The starting design is a nanobody (VHH) that sits against a loop and neighbouring helix of 2-amino-4-hydroxy-6-hydroxymethyldihydropteridine pyrophosphokinase from Bacteroidales.

Target sequence: MAKVYLSLGSNLGDRENYLACARDFIKSRIGSIVKESSVYESEPWGFEAESNFLNQVLKVETSLSPAAIMLEISYIESKLGRERTGKGYSSRTIDIDVLFYDHLILYTPELIVPHKQLHKRNFIIEPLKEIAPDFIHPLFSITVTEIAVTCHDESKVWRYEPVNA

Starting nanobody: QVQLVESGGGLVQAGGSLRLSCAASGSIAGANNVGWYRQAPGKQREVVATSLIFGITLYADSVKGRFTISRDNDKNTVDLQMNNLKPEDTADYYCRAVFRRGGPNIDRYWGQGTQVTVSS

Folding the sequences together gives this model.
């Protein structure tokens, strides 16, 4: 079984529900969720959007290969109505990224792990640090905590408090 | 296999500058990261600056814009230029080099440290 870290994001429509549906699809199609972070809220970057992003990081145990995970992610995103405008960044019902696949370093057209942006984005690092503070980045050989204290993303990220909790 | 020796610490007034140097007994060219850490009395050791592969440098928020890390693989040195020093920069400063062995396995090497005191 491989241990995979997935980043979920949503900033369009019923964001909480899109995250919940994505978790359900991940359970049925990818593998068991062994840890999940709190949901975090952040302001959109690079464009104007209807609402802030909600983000969550999951630790998933899977028997799927990296290529198979990407096929399942594409399927899940399609089922949850991801839209591409073709004009650059846009609002998304759901966005699923692979942060780590075990400690592999892969640079293929289908998948790049470790995720290239994770050390630059608070909306990834904060939820990741919550569930994997001691995880060693396979390329940089520093911990997630060390990355977090050196991240200079100006975007603010805070824990999201769900209304029906 | 690698020994790290820090130098350049001392007493300096606030607003001043110091340059720390870390000399390695062996090649650091293959290190996945080489960096500076500090520990103030009663606090946990924290990252200050690290030089990663691909020319990536990372800095703690508290030192960004004031400190500059530089790595010289030919001389086997890692330097930390510290400008506009503040009393809160007072700490023992440690050099660290990390080598990847494969998978999750890494080798970490620490220096003995050099003390920096910034007076107000």
């Amino acid at each position: 079984m491989a241990k995979v870290y997935l980043s979920l994001g949503s900033n369009l429509g019923d964001r909480e529900n899109y995250l919940a549906c994505a978790r359900d699809f991940i359970k049925s199609r990818i593998g068991s969720i062994v840890k999940e972070s709190s949901v975090y809220e952040s302001e959109p970057w690079g464009f104007e959007a209807e609402s802030n992003f909600l983000n969550q990081v999951l630790k998933v145990e899977t028997s799927l290969s990296p290529a198979a995970i990407m096929l399942e992610i594409s399927y899940i995103e399609s089922k949850l109505g991801r839209e591409r405008t073709g004009k650059g960044y846009s609002s998304r019902t759901i966005d699923i990224d692979v942060l780590f696949y075990d400690h592999l370093i892969l640079y293929t057209p289908e998948l790049i792990v470790p995720h290239k942006q994770l050390h630059k984005r608070n909306f990834i690092i904060e939820p990741l640090k919550e569930i994997a503070p001691d995880f060693i980045h396979p390329l940089f050989s520093i911990t997630v905590t060390e990355i977090a204290v050196t991240c200079h993303d100006e975007s603010k990220v805070w824990r999201y408090e769900p209304v029906n909790a | 296999q690698v020994q790290l020796v820090e130098s350049g610490g001392g007493l300096v007034q606030a607003g001043g500058s110091l340059r720390l140097s870390c000399a390695a007994s062996g090649s650091i060219a293959g290190a996945n990261n080489v960096g500076w850490y500090r520990q103030a009395p009663g606090k946990q050791r924290e990252v200050v600056a690290t030089s990663l592969i691909f020319g990536i440098t990372l800095y703690a928020d508290s030192v960004k814009g004031r400190f500059t890390i530089s790595r010289d693989n030919d001389k086997n040195t890692v330097d930390l230029q510290m400008n506009n020093l503040k009393p809160e920069d007072t700490a023992d400063y440690y050099c660290r080099a990390v080598f990847r062995r494969g998978g999750p396995n890494i080798d970490r090497y620490w220096g003995q440290g050099t003390q920096v005191t910034v007076s107000s």

Every structure and binding outcome here is computed, and none comes from an experiment. Numbering runs sequentially along each chain, without an antibody scheme.

The binder's CDR2 residues L52, I53, F54 and I56 cover the target's hydrophobic L139 and F140, while N32 and N33 in CDR1 hydrogen-bond to that loop's backbone. On the helix, target E146 takes a hydrogen bond from framework Y37 and a salt bridge from CDR3 R96, and binder V47 and L58 rest against target T150. Binder Y59, D61 and K64 meet target H152, and binder P104 meets target H103.

What happens to binding if we go with R100->K and R108->H?

Prediction: It gets much weaker. Both CDR3 arginines only graze the target, R100 at I105, P138 and S141, and R108 at I136, yet the variant has no reliable placement. Such light contacts do not explain the loss. The starting design remains the running best.

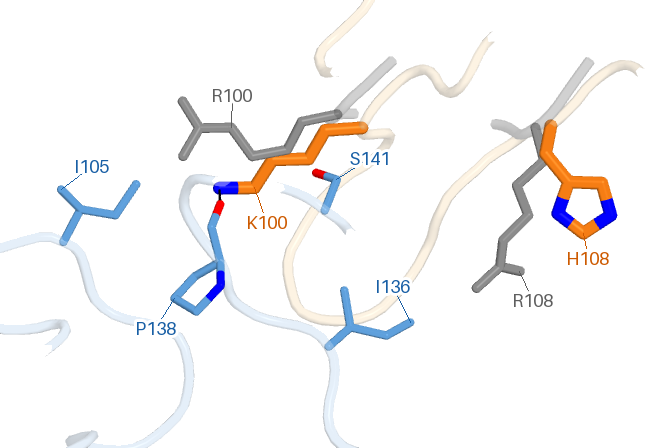
R100->K and R108->H near target I105, I136, P138 and S141, with old side chains gray, new ones orange and target residues blue. In every panel, a dashed line is a polar contact in that particular model; only those that persist from model to model count as bonds in the text.

Is the variant with I53->V and I106->L an improvement over the running best?

Prediction: No, it's a step backward. V53 still meets target L139, and L106 in CDR3 leans more fully on target I136 and S141, but binder N32 loses its hydrogen bond to the L139 backbone. That loss may outweigh the added packing.

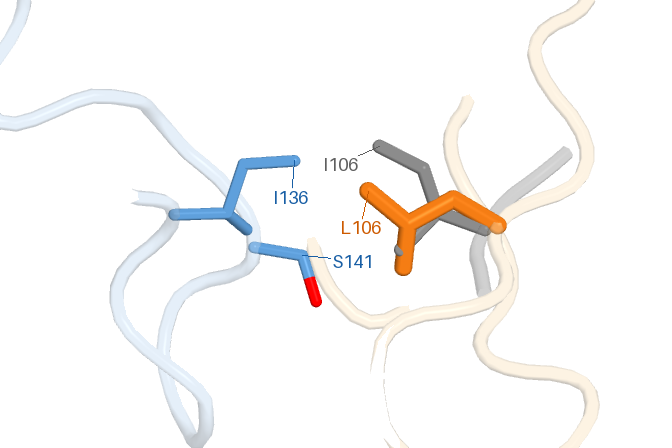
I106->L beside target I136 and S141.

Does the V98->G variant hold on to the target more tightly?

Prediction: Seemingly yes. V98 in CDR3 only brushes target S141, and glycine makes no lasting contact. However, binder R100 now settles against target I105, and binder I106 against S141, although binder V47 leaves target V149. Removing the branched side chain may let CDR3 sit closer. The change is carried forward.

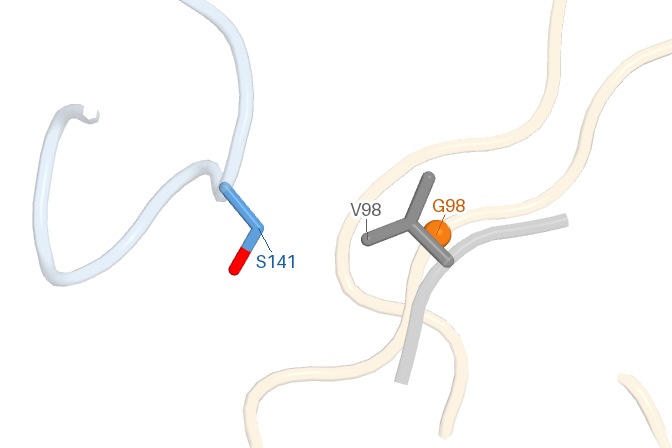
V98->G beside target S141.

What happens to binding with L52->P and R100->G?

Prediction: It weakens sharply, and no convincing complex emerges. In the running best, L52 lies against target F140 and I142, while R100 touches target I105 and hydrogen-bonds to the P138 backbone. Lost hydrophobic cover or altered loop shapes could be responsible.

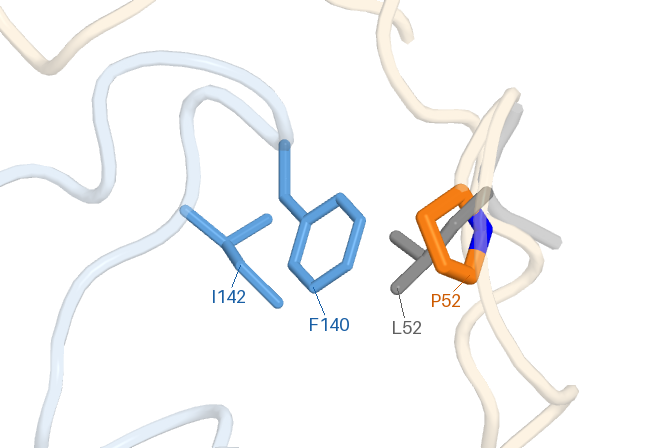
L52->P near target F140 and I142, with the variant overlaid on the earlier design's pose.

Does the variant with L52->F and R100->F improve on the running best?

Prediction: No, it's a long step backward, with no trustworthy pose. Phenylalanine keeps position 52 hydrophobic but may be too bulky beside target F140 and I142. At 100, it cannot supply arginine's hydrogen bond to target P138. The two effects cannot be separated.

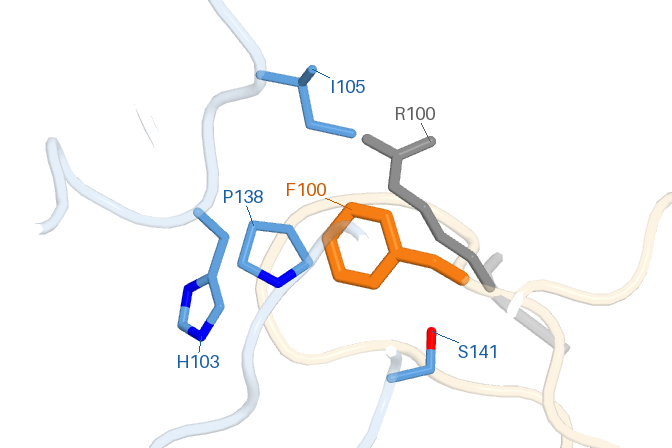
R100->F among target H103, I105, P138 and S141.

Does the variant with N32->F, L52->R, I56->D and Y59->W hold on more tightly?

Prediction: Seemingly not; its grip loosens greatly, and its position is uncertain. Charges replace the two aliphatic side chains at 52 and 56, probably a poor match for target F140. F32 also lacks asparagine's amide for bonding to the target's L139 backbone. Y59 has little to lose, only skimming target V149 and T150.

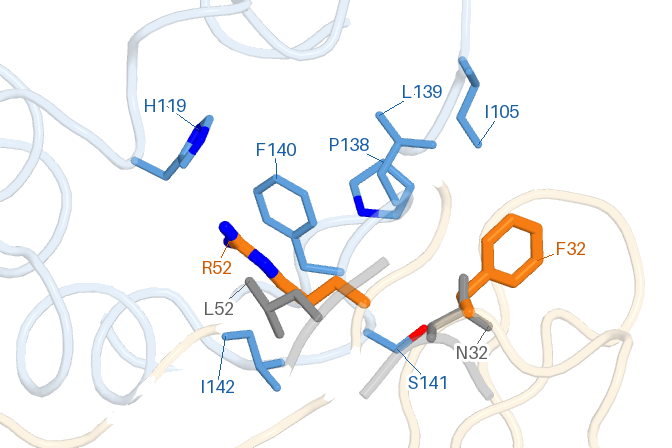
L52->R and N32->F around target L139, F140, S141 and I142.

What happens to binding if we go with Y59->H?

Prediction: Nothing really; it's roughly unchanged. This CDR2 position goes from skimming target V149 and T150 to making a backbone hydrogen bond with target H152, while binder L52 loses contact with target I142. Gain and loss may cancel, and the change is not kept.

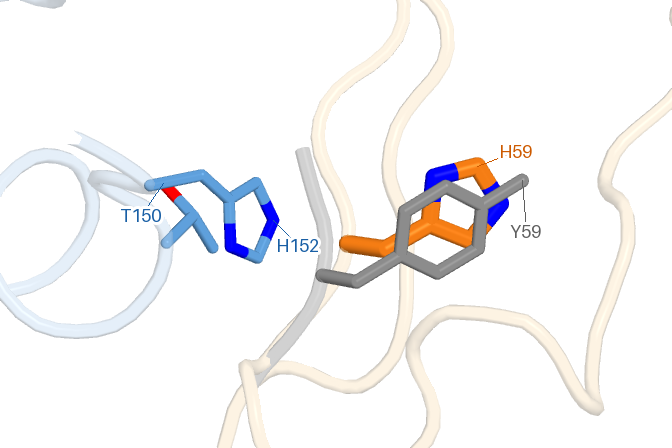
Y59->H near target T150 and H152.

Is the variant with I53->L and R96->W better than the running best?

Prediction: No, it's far worse, and finds no dependable fit. Tryptophan cannot replace R96's salt bridge to target E146, and leucine reshapes the side chain facing target L139. Either could contribute.

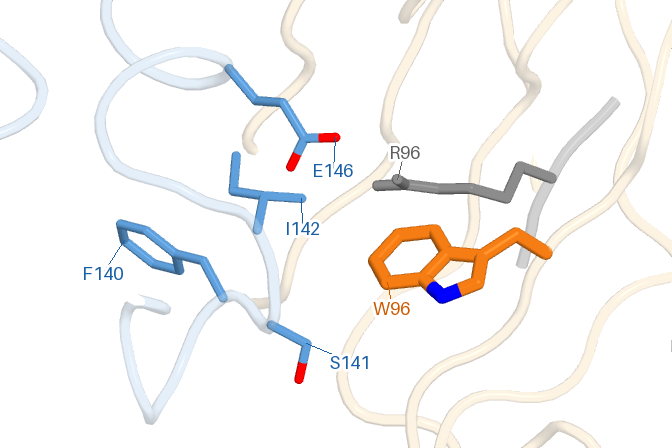
R96->W near target F140, S141, I142 and E146.

Does the R96->L variant grip the target more tightly?

Prediction: Seemingly not; its grip loosens. The salt bridge to target E146 disappears, and leucine finds no stable partner. Binder V47 gains packing on target E146 and V149, and binder N33 replaces N32 against target S141, but these shifts apparently cannot make up for the charge pair.

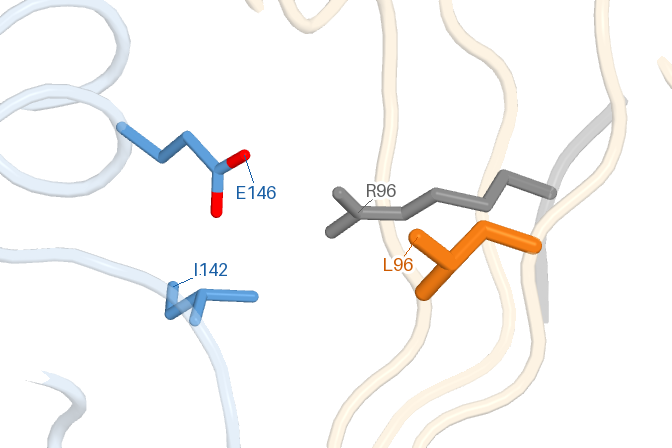
R96->L beside target I142 and E146.

What do T57->L and I106->V do to binding?

Prediction: It improves. Position 57 in CDR2 has no consistent target contact before or after, and the smaller V106 keeps target S141 while releasing I136. The contacts offer no clear explanation. Both changes join G98 in the running best.

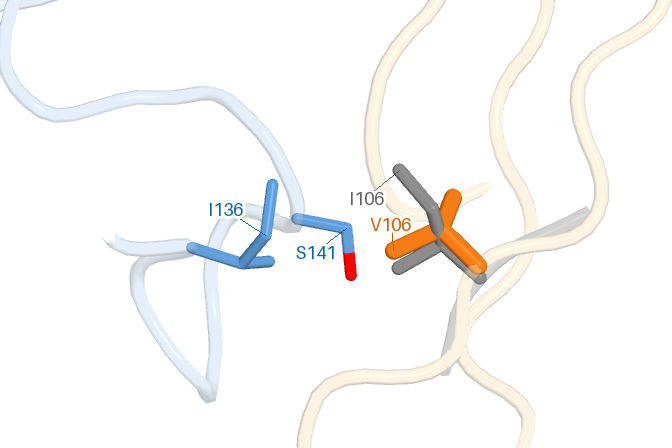
I106->V beside target I136 and S141.

Is the variant with N33->Q, Y59->W, R100->P and R108->Y an improvement?

Prediction: Yes, it is. Where R108 makes only glancing contacts, Y108 lies against target S141 and hydrogen-bonds to its backbone. W59 rests on target H152 and adds a backbone hydrogen bond, as binder K64 lets go of that residue.

There are costs. Q33 keeps target I142 but gives up the bonds to the F140 and S141 backbone, P100 loses target I105 and P138, and binder N32 stops packing against S141. The new aromatic contacts plausibly outweigh these losses, though no single change can take the credit. All four are carried forward.

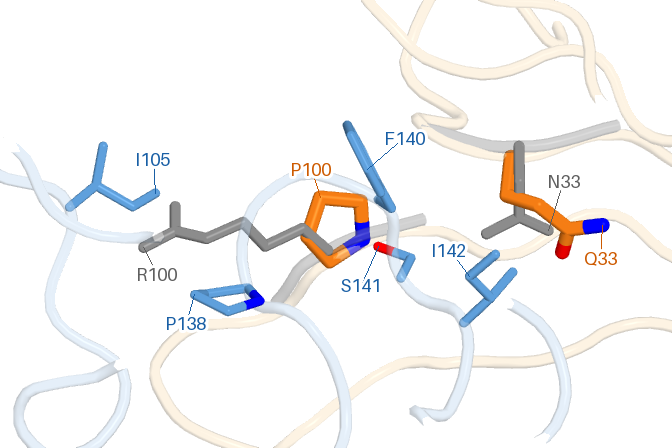
N33->Q and R100->P near target I105, P138, F140, S141 and I142.

Do I53->V, I56->W, G98->K and V106->T give a tighter hold?

Prediction: Seemingly not; the hold is much looser, with no credible binding pose. I53 and I56 both cover target F140, so resizing them may spoil that fit. Near target S141, lysine adds bulk at 98 and threonine makes a packing residue more polar.

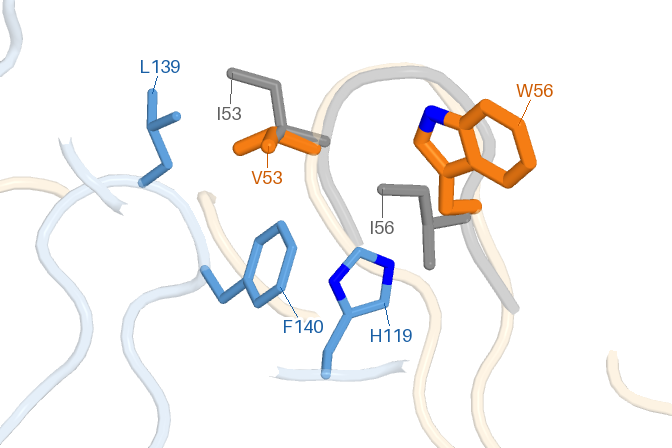
I56->W and I53->V near target H119, L139 and F140, superimposed on the earlier design's pose.

What happens to binding if we go with I53->S and R96->P?

Prediction: It gets far weaker, and the binder cannot be placed reliably. Small, polar serine is a poor substitute for isoleucine against target L139 and F140. Proline removes the charge that pairs with target E146 and may distort the base of CDR3.

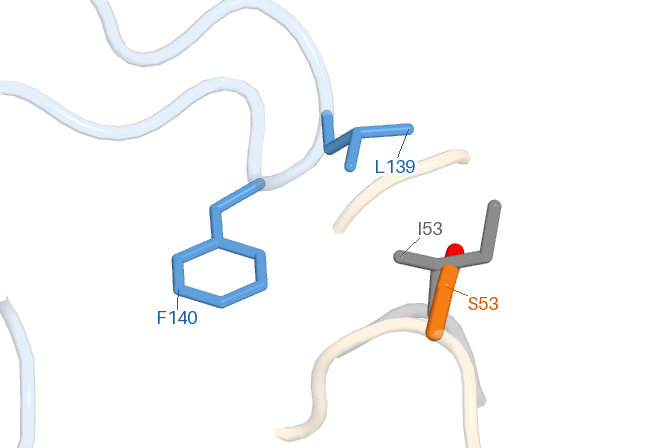
I53->S beside target L139 and F140, shown in the earlier design's pose.

Does the variant with L58->S, G98->P, P100->G and P104->D beat the running best?

Prediction: No, it falls far behind, without a well-defined pose. Polar side chains replace L58 against target T150 and P104 against target H103. Swapping glycine and proline at 98 and 100, both just touching target S141, may also reshape CDR3.

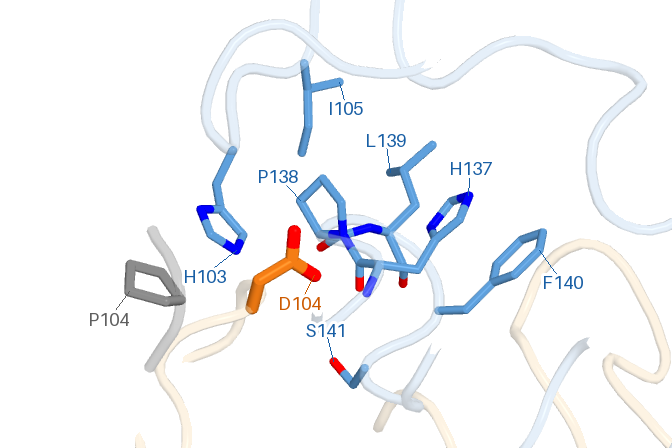
P104->D near target H103, I105 and H137 through S141, overlaid on the earlier design's pose.

Does the variant with Q33->N, G98->T, P100->R and V106->L hold on more tightly?

Prediction: Seemingly not; its grip loosens greatly. N33 regains its bonds to the target backbone at F140 and S141, and R100 its bond at P138. L106 adds target I136, while T98 only brushes S141. However, binder N32 and Y108 lose their bonds to the target backbone, and binder I53 leaves F140. The restored contacts may come at the expense of the overall fit.

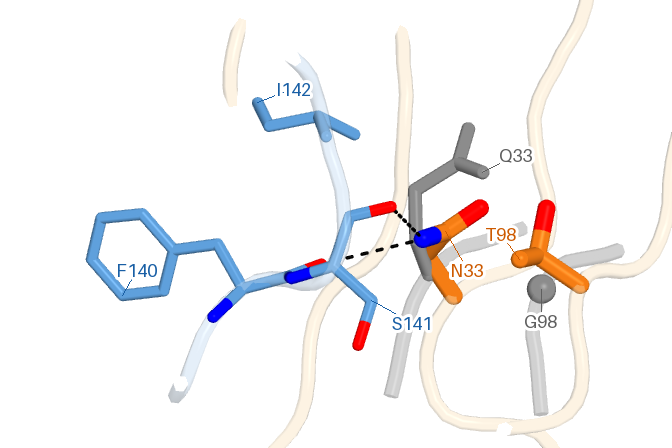
Q33->N and G98->T near target F140, S141 and I142.

What happens to binding with I53->V and Y108->L?

Prediction: It gets weaker. V53 still covers target L139 and F140, but L108 loses both tyrosine's packing and its hydrogen bond at target S141. That is the likelier cause, although every variant containing V53 fares worse, so valine may contribute.

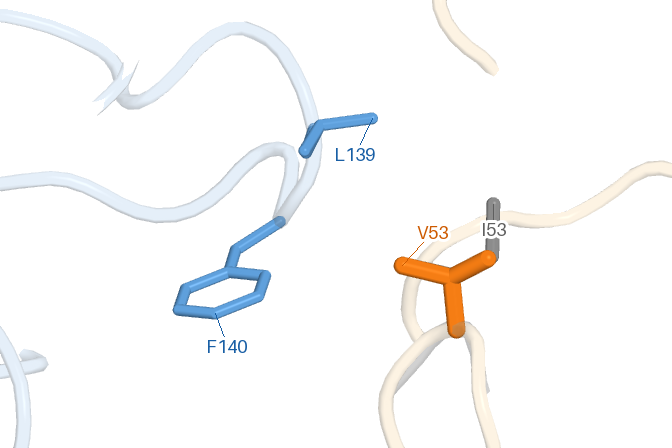
I53->V beside target L139 and F140.

The best design overall carries N33->Q, T57->L, Y59->W, V98->G, R100->P, I106->V and R108->Y. It is predicted to bind far better than the start, with a confidently modelled interface.

Final sequence: QVQLVESGGGLVQAGGSLRLSCAASGSIAGANQVGWYRQAPGKQREVVATSLIFGILLWADSVKGRFTISRDNDKNTVDLQMNNLKPEDTADYYCRAGFPRGGPNVDYYWGQGTQVTVSS

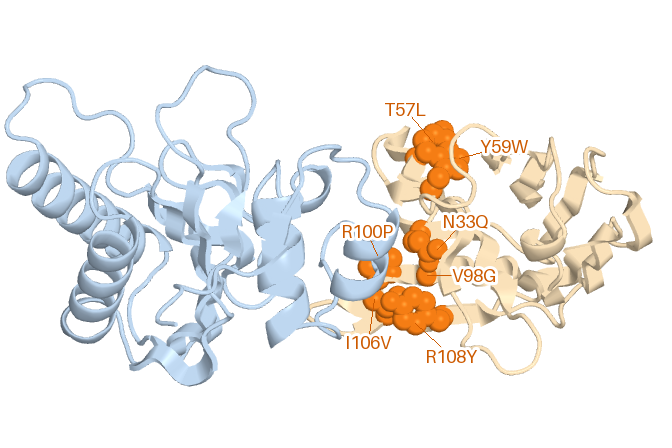
The whole final complex, with the target pale blue, the binder pale orange and side chains that differ from the start as orange spheres.

For this target, the predictions favor hydrophobic cover over its L139 and F140, supplied by binder L52, I53, F54 and I56. They favor a positive partner for target E146, here binder R96, backed by a hydrogen bond from Y37. Binder N32 and Y108 provide polar groups for the target loop's backbone, with Q33 and V106 packing alongside. Around this core, binder V47 and L58 meet target T150, aromatic W59 meets target H152, and P104 meets target H103.

The clearest preferences, each isolated by a single change, are glycine over valine at binder position 98 and arginine over leucine at 96. Combined changes argue, less directly, against charge, polarity or resizing in the CDR2 patch, against restoring a side chain at 98, and against trading Y108 for leucine. Extra contacts do not appear worthwhile when they cost the hydrogen bonds that binder N32 and Y108 make to the target loop.